The target is the thiamine biosynthesis protein ThiS from the Bacteroidota/Chlorobiota group.

Target sequence: MSSPTDSSIPVTVNGDGRTVPEDYPLTELLRDLEIDPDNEDEAAGVAVALNESVVRRQDWEDVRLAEEDSIEIIQAQPGG

Starting antibody Fv, with heavy (H:) and light (L:) chains each numbered sequentially: VH: QITLKESGPTLVKPTQTLTLTCTVSGFSLTDYLIHWIRQPPGKALEWLGVIGFRGRSRYNAAFMSRLTITKDNSKNQVVLTMNNMDPVDTATYYCARLNTEHSSFDYWGQGTLVTVSS VL: DIQMTQSPSSLSASVGDRVTITCKASQDIRDDLAWYQQKPGKAPKLLIYDASSLQTGVPDRFSGSGYGTDFTFTISSLQPEDIATYFCQQSRSRTFTFGQGTKLEIK

Here is the predicted structure of the unmutated complex.
């Protein structure tokens, strides 16, 4: 039995192309990259930019990915 | 010490291209987003655009047809290029560092006044 | 673009007064709002981020509140060194926008 076709969209993560399900949560992308957004130690110091706009850690749960989104994820030095 | 400093010409004629360089110190351009913001005399600040961690740029739609932002991480430099300058573009131009935790500008350059006149 | 409208455009107050400045966003920006102080000839200085969080090194006489579209900035006891223009800024949308500023003078 072939599965129903899931809508998949192209995105760029740290410069590399990949596909994700339509409306994919940012938090699931982070988990795919072995960053647990619910683990304070793993999430600390992680910076996320979506289309060159910072996504604050408290906003990660509200973000859904769209076609051609550019996501950049890095370890950032905490501000003072 | 974290610093940003804008440099470039202070006088530009209409139709000419402005090129400004922001030189940063005390942090890596691979870890922070650098924005360009301008302030016409006596008026509100206007956001121009940003260059991201990996060098992709995004621009305010009002300026995107004539605005380019690039960077060289090894030189600690971010470059603003704005084509077809007009007297209404007279402003103090700032580069600023966006804090990655709360999306506010925690460090600014001193600014450079660019006057556009014949 | 999200329009940020400040009130008042200018005000004059005495040392020790409580000063309040408001900022209204044309759309819901949640708490994606910052307040800056700008003295003549200088770059803006961040005072408040996330609507109500005090930036490191900023005196606690400065405070902010609000959520959604209506935001308030307060100086609890005005000091002579607080002469400046104050701006709000939203970071909710892809294009950041700033209030037109409130010029604060000492009587």
């Amino acid at each position: 039995m072939s599965s129903p076709t899931d809508s998949s969209i192209p995105v760029t993560v740290n410069g590399d192309g990949r596909t994700v399900p339509e409306d994919y949560p940012l938090t699931e992308l982070l988990r795919d990259l072995e960053i647990d957004p619910d683990n304070e130690d793993e999430a600390a110091g992680v910076a996320v930019a979506l289309n060159e706009s910072v996504v604050r850690r408290q906003d990660w749960e509200d973000v859904r990915l769209a076609e051609e989104d550019s996501i950049e994820i890095i370890q950032a030095q905490p501000g003072g | 010490q974290i610093t940003l400093k804008e440099s470039g010409p202070t006088l530009v004629k209409p139709t000419q291209t402005l090129t400004l360089t922001c030189t940063v110190s005390g942090f890596s351009l691979t870890d922070y987003l650098i924005h360009w913001i301008r302030q016409p005399p006596g008026k509100a600040l206007e956001w121009l655009g940003v260059i991201g961690f990996r060098g992709r740029s995004r621009y305010n739609a009002a300026f995107m047809s004539r605005l380019t932002i690039t960077k060289d991480n090894s030189k600690n430099q971010v470059v603003l290029t704005m084509n077809n300058m007009d007297p209404v573009d007279t402003a103090t131009y700032y580069c600023a560092r966006l804090n990655t935790e709360h999306s506010s500008f925690d460090y600014w350059g001193q600014g450079t006044l660019v006057t556009v006149s014949s | 673009d999200i329009q940020m409208t400040q009130s008042p455009s200018s005000l004059s107050a005495s040392v020790g007064d409580r000063v309040t400045i408001t900022c209204k966003a044309s759309q819901d920006i949640r708490d994606d709002l910052a307040w800056y102080q700008q003295k003549p000839g200088k770059a803006p200085k961040l005072l408040i981020y996330d609507a109500s969080s005090l930036q490191t090194g900023v005196p606690d006489r400065f405070s902010g509140s609000g959520y959604g579209t209506d935001f308030t900035f307060t100086i609890s006891s005005l000091q002579p060194e607080d002469i400046a223009t104050y701006f709000c800024q939203q970071s909710r949308s892809r294009t950041f926008t700033f209030g037109q500023g409130t010029k604060l003078e000492i009587k």

Every structure and binding outcome here comes from computation, not from experiment.

Problem: What does valine in place of H:Ser103, in CDR-H3, do to the design?

Solution: It comes out ahead in the prediction and becomes the parent, the design on which further substitutions are made. Serine only grazes target Val54 and Arg56, whereas valine packs against both. A small, branched hydrocarbon probably suits the nonpolar surface formed by the target's valine and the stem of its arginine.

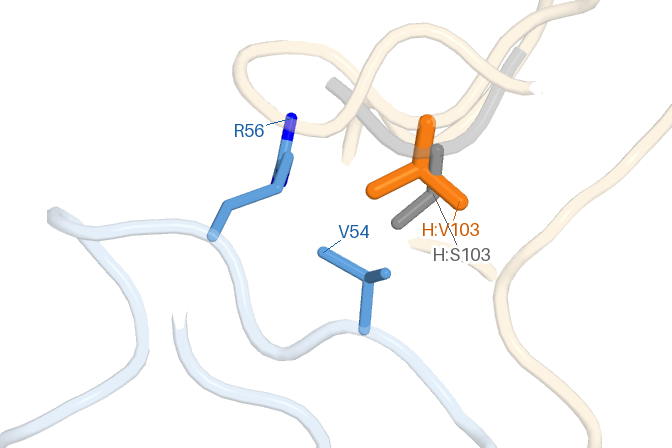
Valine (orange) in place of H:Ser103 (gray), with target Val54 and Arg56 in blue. Dashes in these pictures mark polar contacts in a single prediction; only those that persist from model to model count as bonds in the text.

Problem: How does phenylalanine in place of H:Arg58, in CDR-H2, fare?

Solution: The prediction puts it far behind the parent, so arginine stays. Arginine hydrogen-bonds to target Ser53 and to the backbone of target Asn51 and Glu52. Phenylalanine merely rests against Glu52, and its inability to supply those bonds is the likely cost. Elsewhere, H:Thr100 loses contact with target Val54, and a new salt bridge from L:Arg94 to target Glu52 does not rescue the design.

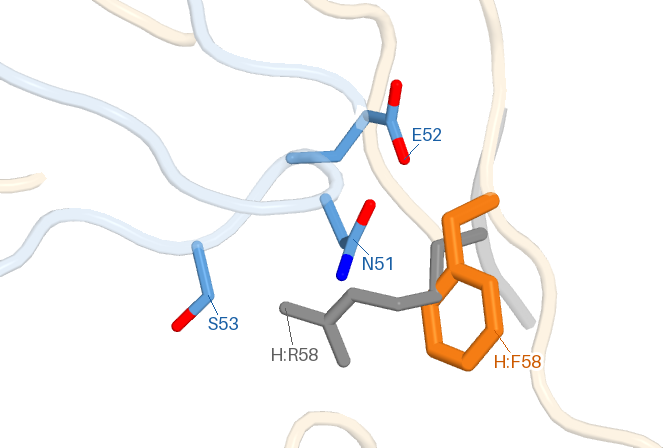
Phenylalanine in place of H:Arg58, with target Asn51, Glu52 and Ser53.

Problem: What follows from tyrosine in place of both H:Arg54 in CDR-H2 and L:Arg94 in CDR-L3?

Solution: The pair comes out behind in the prediction and is dropped. H:Tyr54 gains packing with target Ile74 but lacks arginine's hydrogen bond to the target Asn14 backbone. L:Tyr94 bonds to the target backbone at Glu52 instead of Asn51, while H:Arg58 loses its hydrogen bonds to target Glu52 and Ser53. The light-chain tyrosine may be competing with H:Arg58, though neither substitution is tested alone.

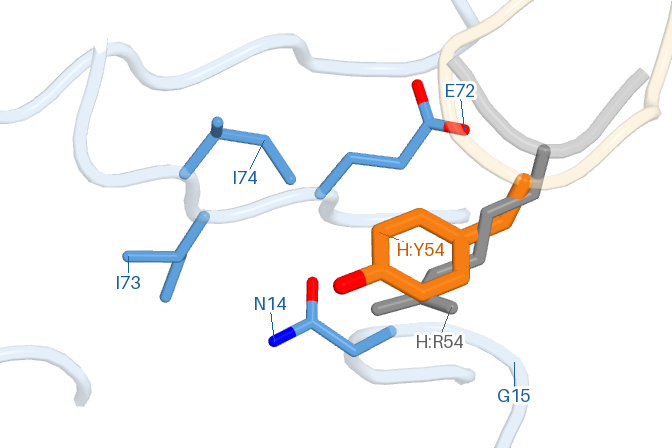
Tyrosine in place of H:Arg54, with target Asn14, Gly15, Glu72 and Ile74.

Problem: What happens with phenylalanine in place of H:Val103?

Solution: This design falls far behind in the prediction, and valine is kept. Valine fits against target Val54 and Arg56, but the phenylalanine variant has no reliably modelled binding arrangement, so its contacts are unknown. Since both side chains are hydrophobic, the ring may simply be too large for the space.

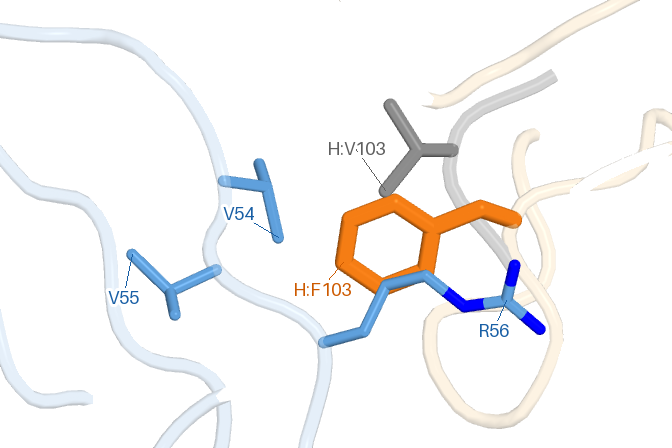
Phenylalanine in place of H:Val103, with target Val54, Val55 and Arg56.

Problem: How does tyrosine in place of H:Arg56, in CDR-H2, compare with the parent?

Solution: It lands behind in the prediction and is not retained. Both residues lie against target Glu52, but only arginine forms a salt bridge with it and a hydrogen bond with target Ser70. Nearby H:Arg54 also loses its bond to the target Asn14 backbone. A positive side chain appears to suit this acidic neighbour better than a neutral ring.

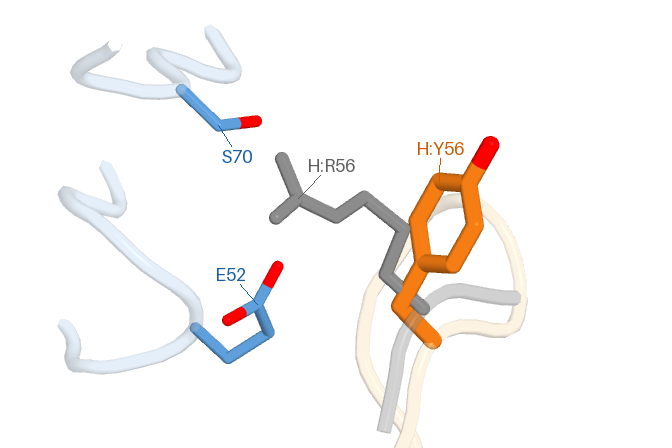
Tyrosine in place of H:Arg56, with target Glu52 and Ser70.

Problem: What is the effect of threonine in place of both H:Arg54 and, in CDR-L1, L:Arg30?

Solution: The design comes out behind in the prediction, leaving the parent unchanged. H:Thr54 adds a hydrogen bond to target Glu72 but no longer reaches target Asn14 or Gly15. L:Thr30 only brushes target Arg56, where arginine makes salt bridges to target Asp59 and Asp62. Losing those charge pairs is a plausible cost, but the two substitutions cannot be judged separately.

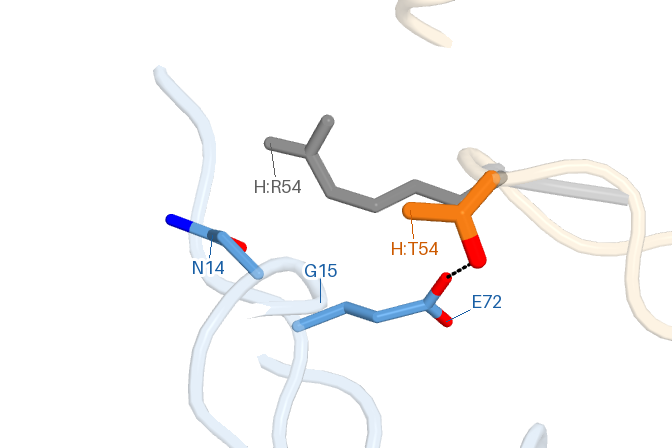
Threonine in place of H:Arg54, with target Asn14, Gly15 and Glu72.

Problem: Where does tyrosine in place of H:Arg58 leave the design?

Solution: Far behind in the prediction, so the parent stands. No dependable placement on the target emerges. Tyrosine has a hydroxyl that phenylalanine lacks, yet one hydroxyl on a rigid ring probably cannot reproduce arginine's spread of hydrogen bonds to target Asn51, Glu52 and Ser53.

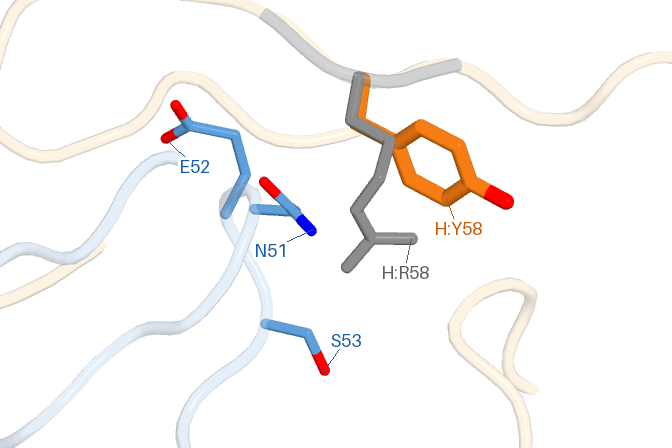
Tyrosine in place of H:Arg58, with target Asn51, Glu52 and Ser53.

Problem: What does glycine in place of H:Arg54 do?

Solution: The design moves ahead in the prediction and is the new parent. Arginine contacts target Asn14, Gly15 and Glu72, while glycine scarcely meets Glu72. H:Arg56 also loses its hydrogen bond to target Ser70, and L:Arg30 comes near the like charge of target Arg56. These contacts do not explain the gain. Removing a long side chain might relax the loop, but that is conjecture.

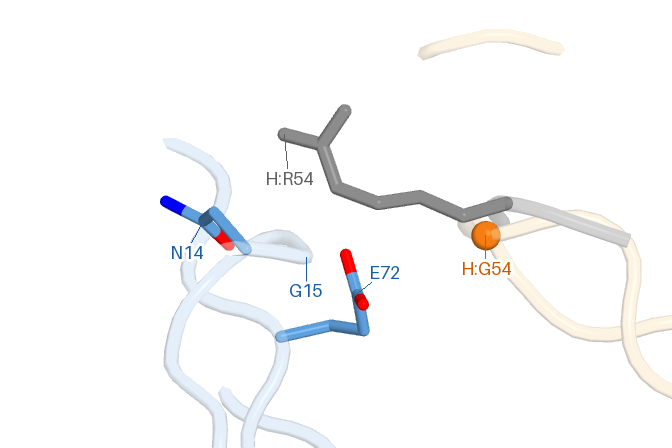
Glycine in place of H:Arg54, with target Asn14, Gly15 and Glu72.

Problem: How does glutamine in place of L:Asp50, in CDR-L2, fare?

Solution: It runs about level with the parent in the prediction, and aspartate stays. Neutral glutamine still packs against target Arg56 but gives up the salt bridge. Meanwhile, L:Arg92 gains a salt bridge to target Asp59, and L:Arg30 is no longer close to target Arg56. These electrostatic changes may roughly cancel.

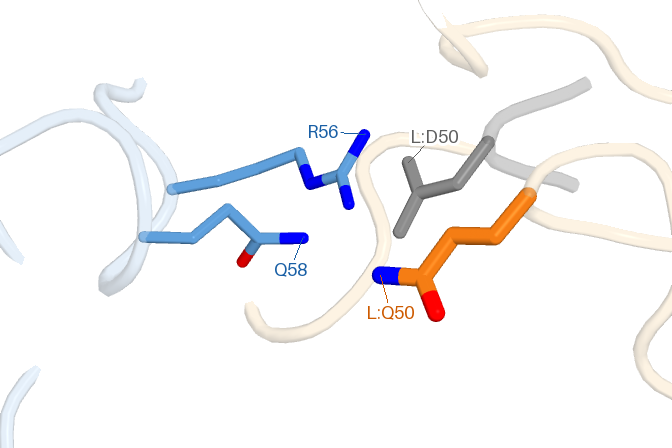
Glutamine in place of L:Asp50, with target Arg56 and Gln58.

Problem: What comes of asparagine in place of H:Gly54 together with valine in place of L:Asp32, in CDR-L1?

Solution: The pair comes out ahead in the prediction, and both substitutions pass into the parent. Where glycine makes little contact, H:Asn54 hydrogen-bonds to target Glu52 and packs against target Glu72. L:Val32 trades aspartate's salt bridge with target Arg56 for packing, and removes a negative charge from beside target Asp59. L:Arg30 loses its salt bridge to target Asp62. The new contacts, reduced repulsion or both could account for the gain.

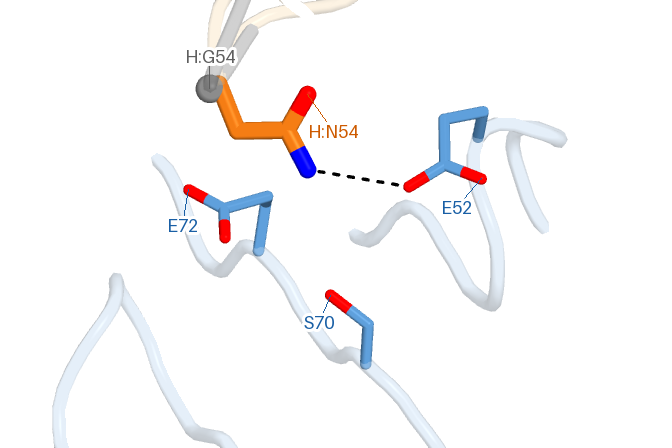
Asparagine in place of H:Gly54, with target Glu52, Ser70 and Glu72.

Problem: What happens with tyrosine in place of H:Leu98, in CDR-H3?

Solution: The prediction places this design far behind, and leucine remains. Leucine sits against target Val54, as do H:Thr100 and H:Val103. With tyrosine, the complex cannot be modelled with confidence. A longer, polar-tipped ring probably fits poorly into this close, largely nonpolar cluster.

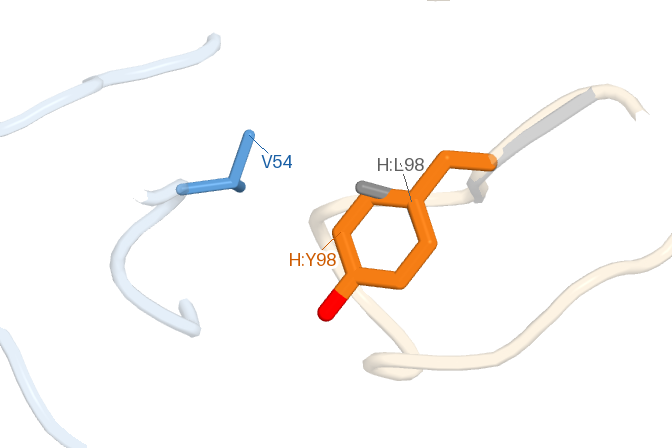
Tyrosine in place of H:Leu98, overlaid on the parent's pose, with target Val54.

Problem: How does aspartate in place of H:Glu101, in CDR-H3, compare?

Solution: The two designs are roughly even in the prediction, so the parent keeps glutamate. Glutamate only skims target Arg56 and Arg57, whereas the shorter aspartate forms a salt bridge with Arg57. The bridge brings no clear advantage, perhaps because pairing the charges only just repays the cost of drawing them away from water.

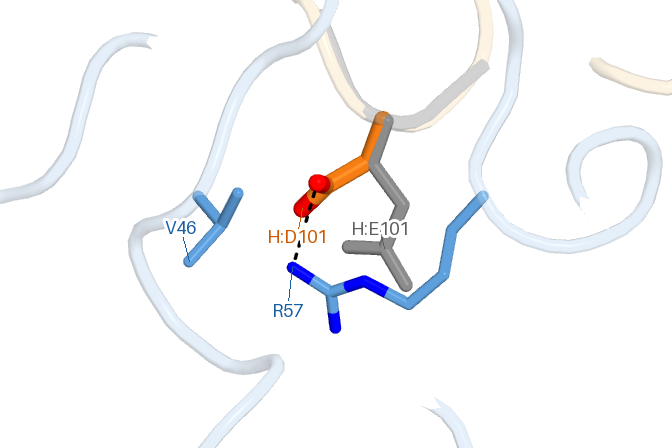
Aspartate in place of H:Glu101, with target Val46 and Arg57.

Problem: What is the effect of arginine in place of H:Leu98 combined with phenylalanine in place of H:Val103?

Solution: Together they come out far behind in the prediction, and neither is kept. Both parent residues pack against target Val54, and the variant yields no trustworthy arrangement to compare. Burying a charge there is likely unfavorable, but H:Phe103 causes a large setback by itself, so arginine's share is unknown.

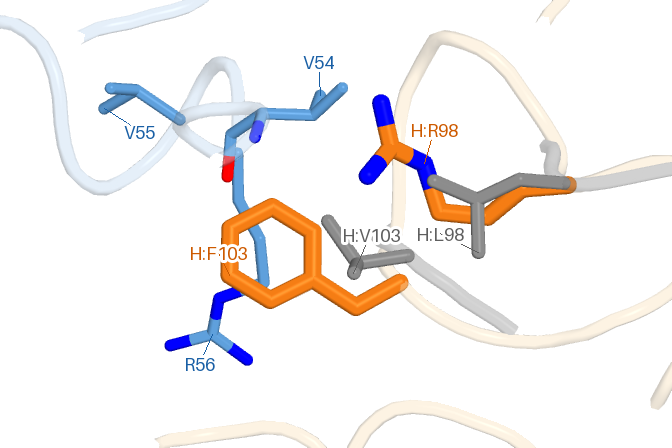
Arginine in place of H:Leu98 and phenylalanine in place of H:Val103, overlaid on the parent's pose, with target Val54, Val55 and Arg56.

Problem: What follows from arginine in place of H:Asn54 along with threonine in place of H:Ser57, both in CDR-H2?

Solution: The design ends up behind the parent in the prediction and is set aside. H:Arg54 regains its bond to the target Asn14 backbone but lacks asparagine's bond to target Glu52. Neither serine nor threonine at H:57 touches the target consistently. Arginine is the likelier cause, given that it also trails glycine, although threonine could affect the loop's shape.

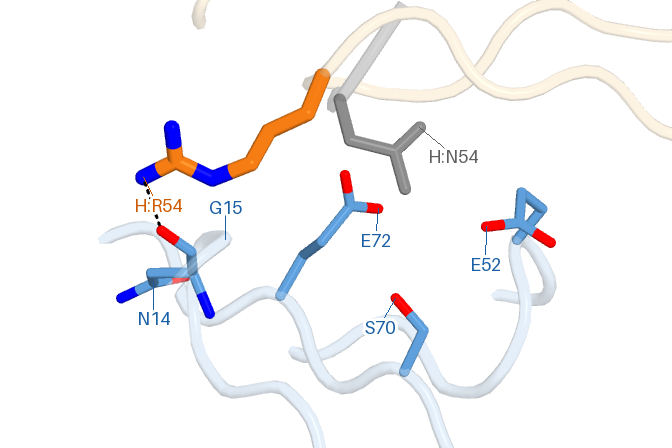
Arginine in place of H:Asn54, with target Asn14, Glu52 and Glu72.

Problem: How does tyrosine in place of H:Arg58 fare now that the parent carries H:Asn54 and L:Val32?

Solution: Once again it comes out far behind in the prediction, and arginine is retained. In this parent, arginine hydrogen-bonds to target Ser53 and the target Glu52 backbone, packing against both residues. The tyrosine variant has no well-defined modelled fit, which suggests that the intervening substitutions do not lessen the reliance on those bonds.

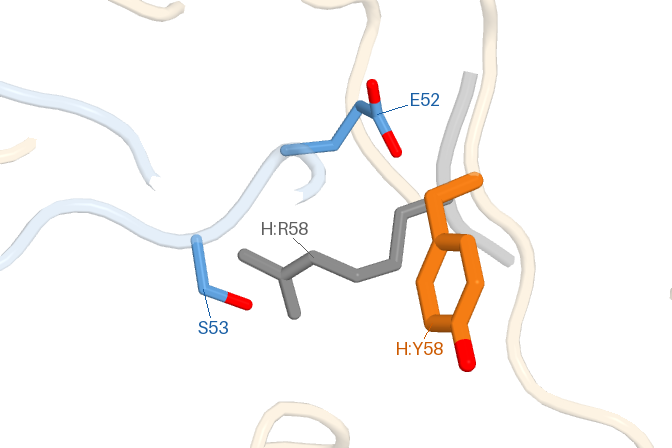
Tyrosine in place of H:Arg58, overlaid on the parent's pose, with target Glu52 and Ser53.

The best design overall has valine in place of H:Ser103, asparagine in place of H:Arg54 and valine in place of L:Asp32. It comes out far ahead of the start in the prediction, with a confidently modelled interface.

Its sequence: VH: QITLKESGPTLVKPTQTLTLTCTVSGFSLTDYLIHWIRQPPGKALEWLGVIGFNGRSRYNAAFMSRLTITKDNSKNQVVLTMNNMDPVDTATYYCARLNTEHVSFDYWGQGTLVTVSS VL: DIQMTQSPSSLSASVGDRVTITCKASQDIRDVLAWYQQKPGKAPKLLIYDASSLQTGVPDRFSGSGYGTDFTFTISSLQPEDIATYFCQQSRSRTFTFGQGTKLEIK

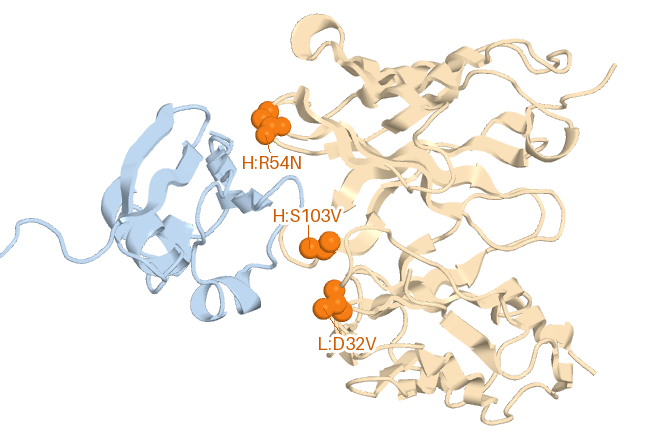
The whole final complex, with the target pale blue, the binder pale orange and the side chains that differ from the start as orange spheres.

Around target Val54, the predictions favor compact aliphatic side chains: H:Leu98 and H:Val103, alongside H:Thr100. At target Glu52 and Ser53, they strongly favor the hydrogen bonds of H:Arg58, and they prefer arginine to tyrosine at H:56. At H:54, glycine does better than arginine, and asparagine does better still when paired with L:Val32. H:Phe53 covers target Ala49, Glu72 and Ile74, though no substitution tests its importance.

On the light chain, the favored design surrounds target Arg56 with salt bridges from L:Asp31 and L:Asp50 and packing from L:Val32, while L:Arg30 pairs with target Asp59. Glutamine is tolerated at L:50, so not every charge pair appears essential.

For predicted binding, the clearest things to avoid are aromatic rings at H:58, H:98 and H:103. An added contact alone is no guarantee of improvement: the predictions favor modest nonpolar side chains at the target's Val54 patch and hydrogen-bond donors along its Glu52 loop.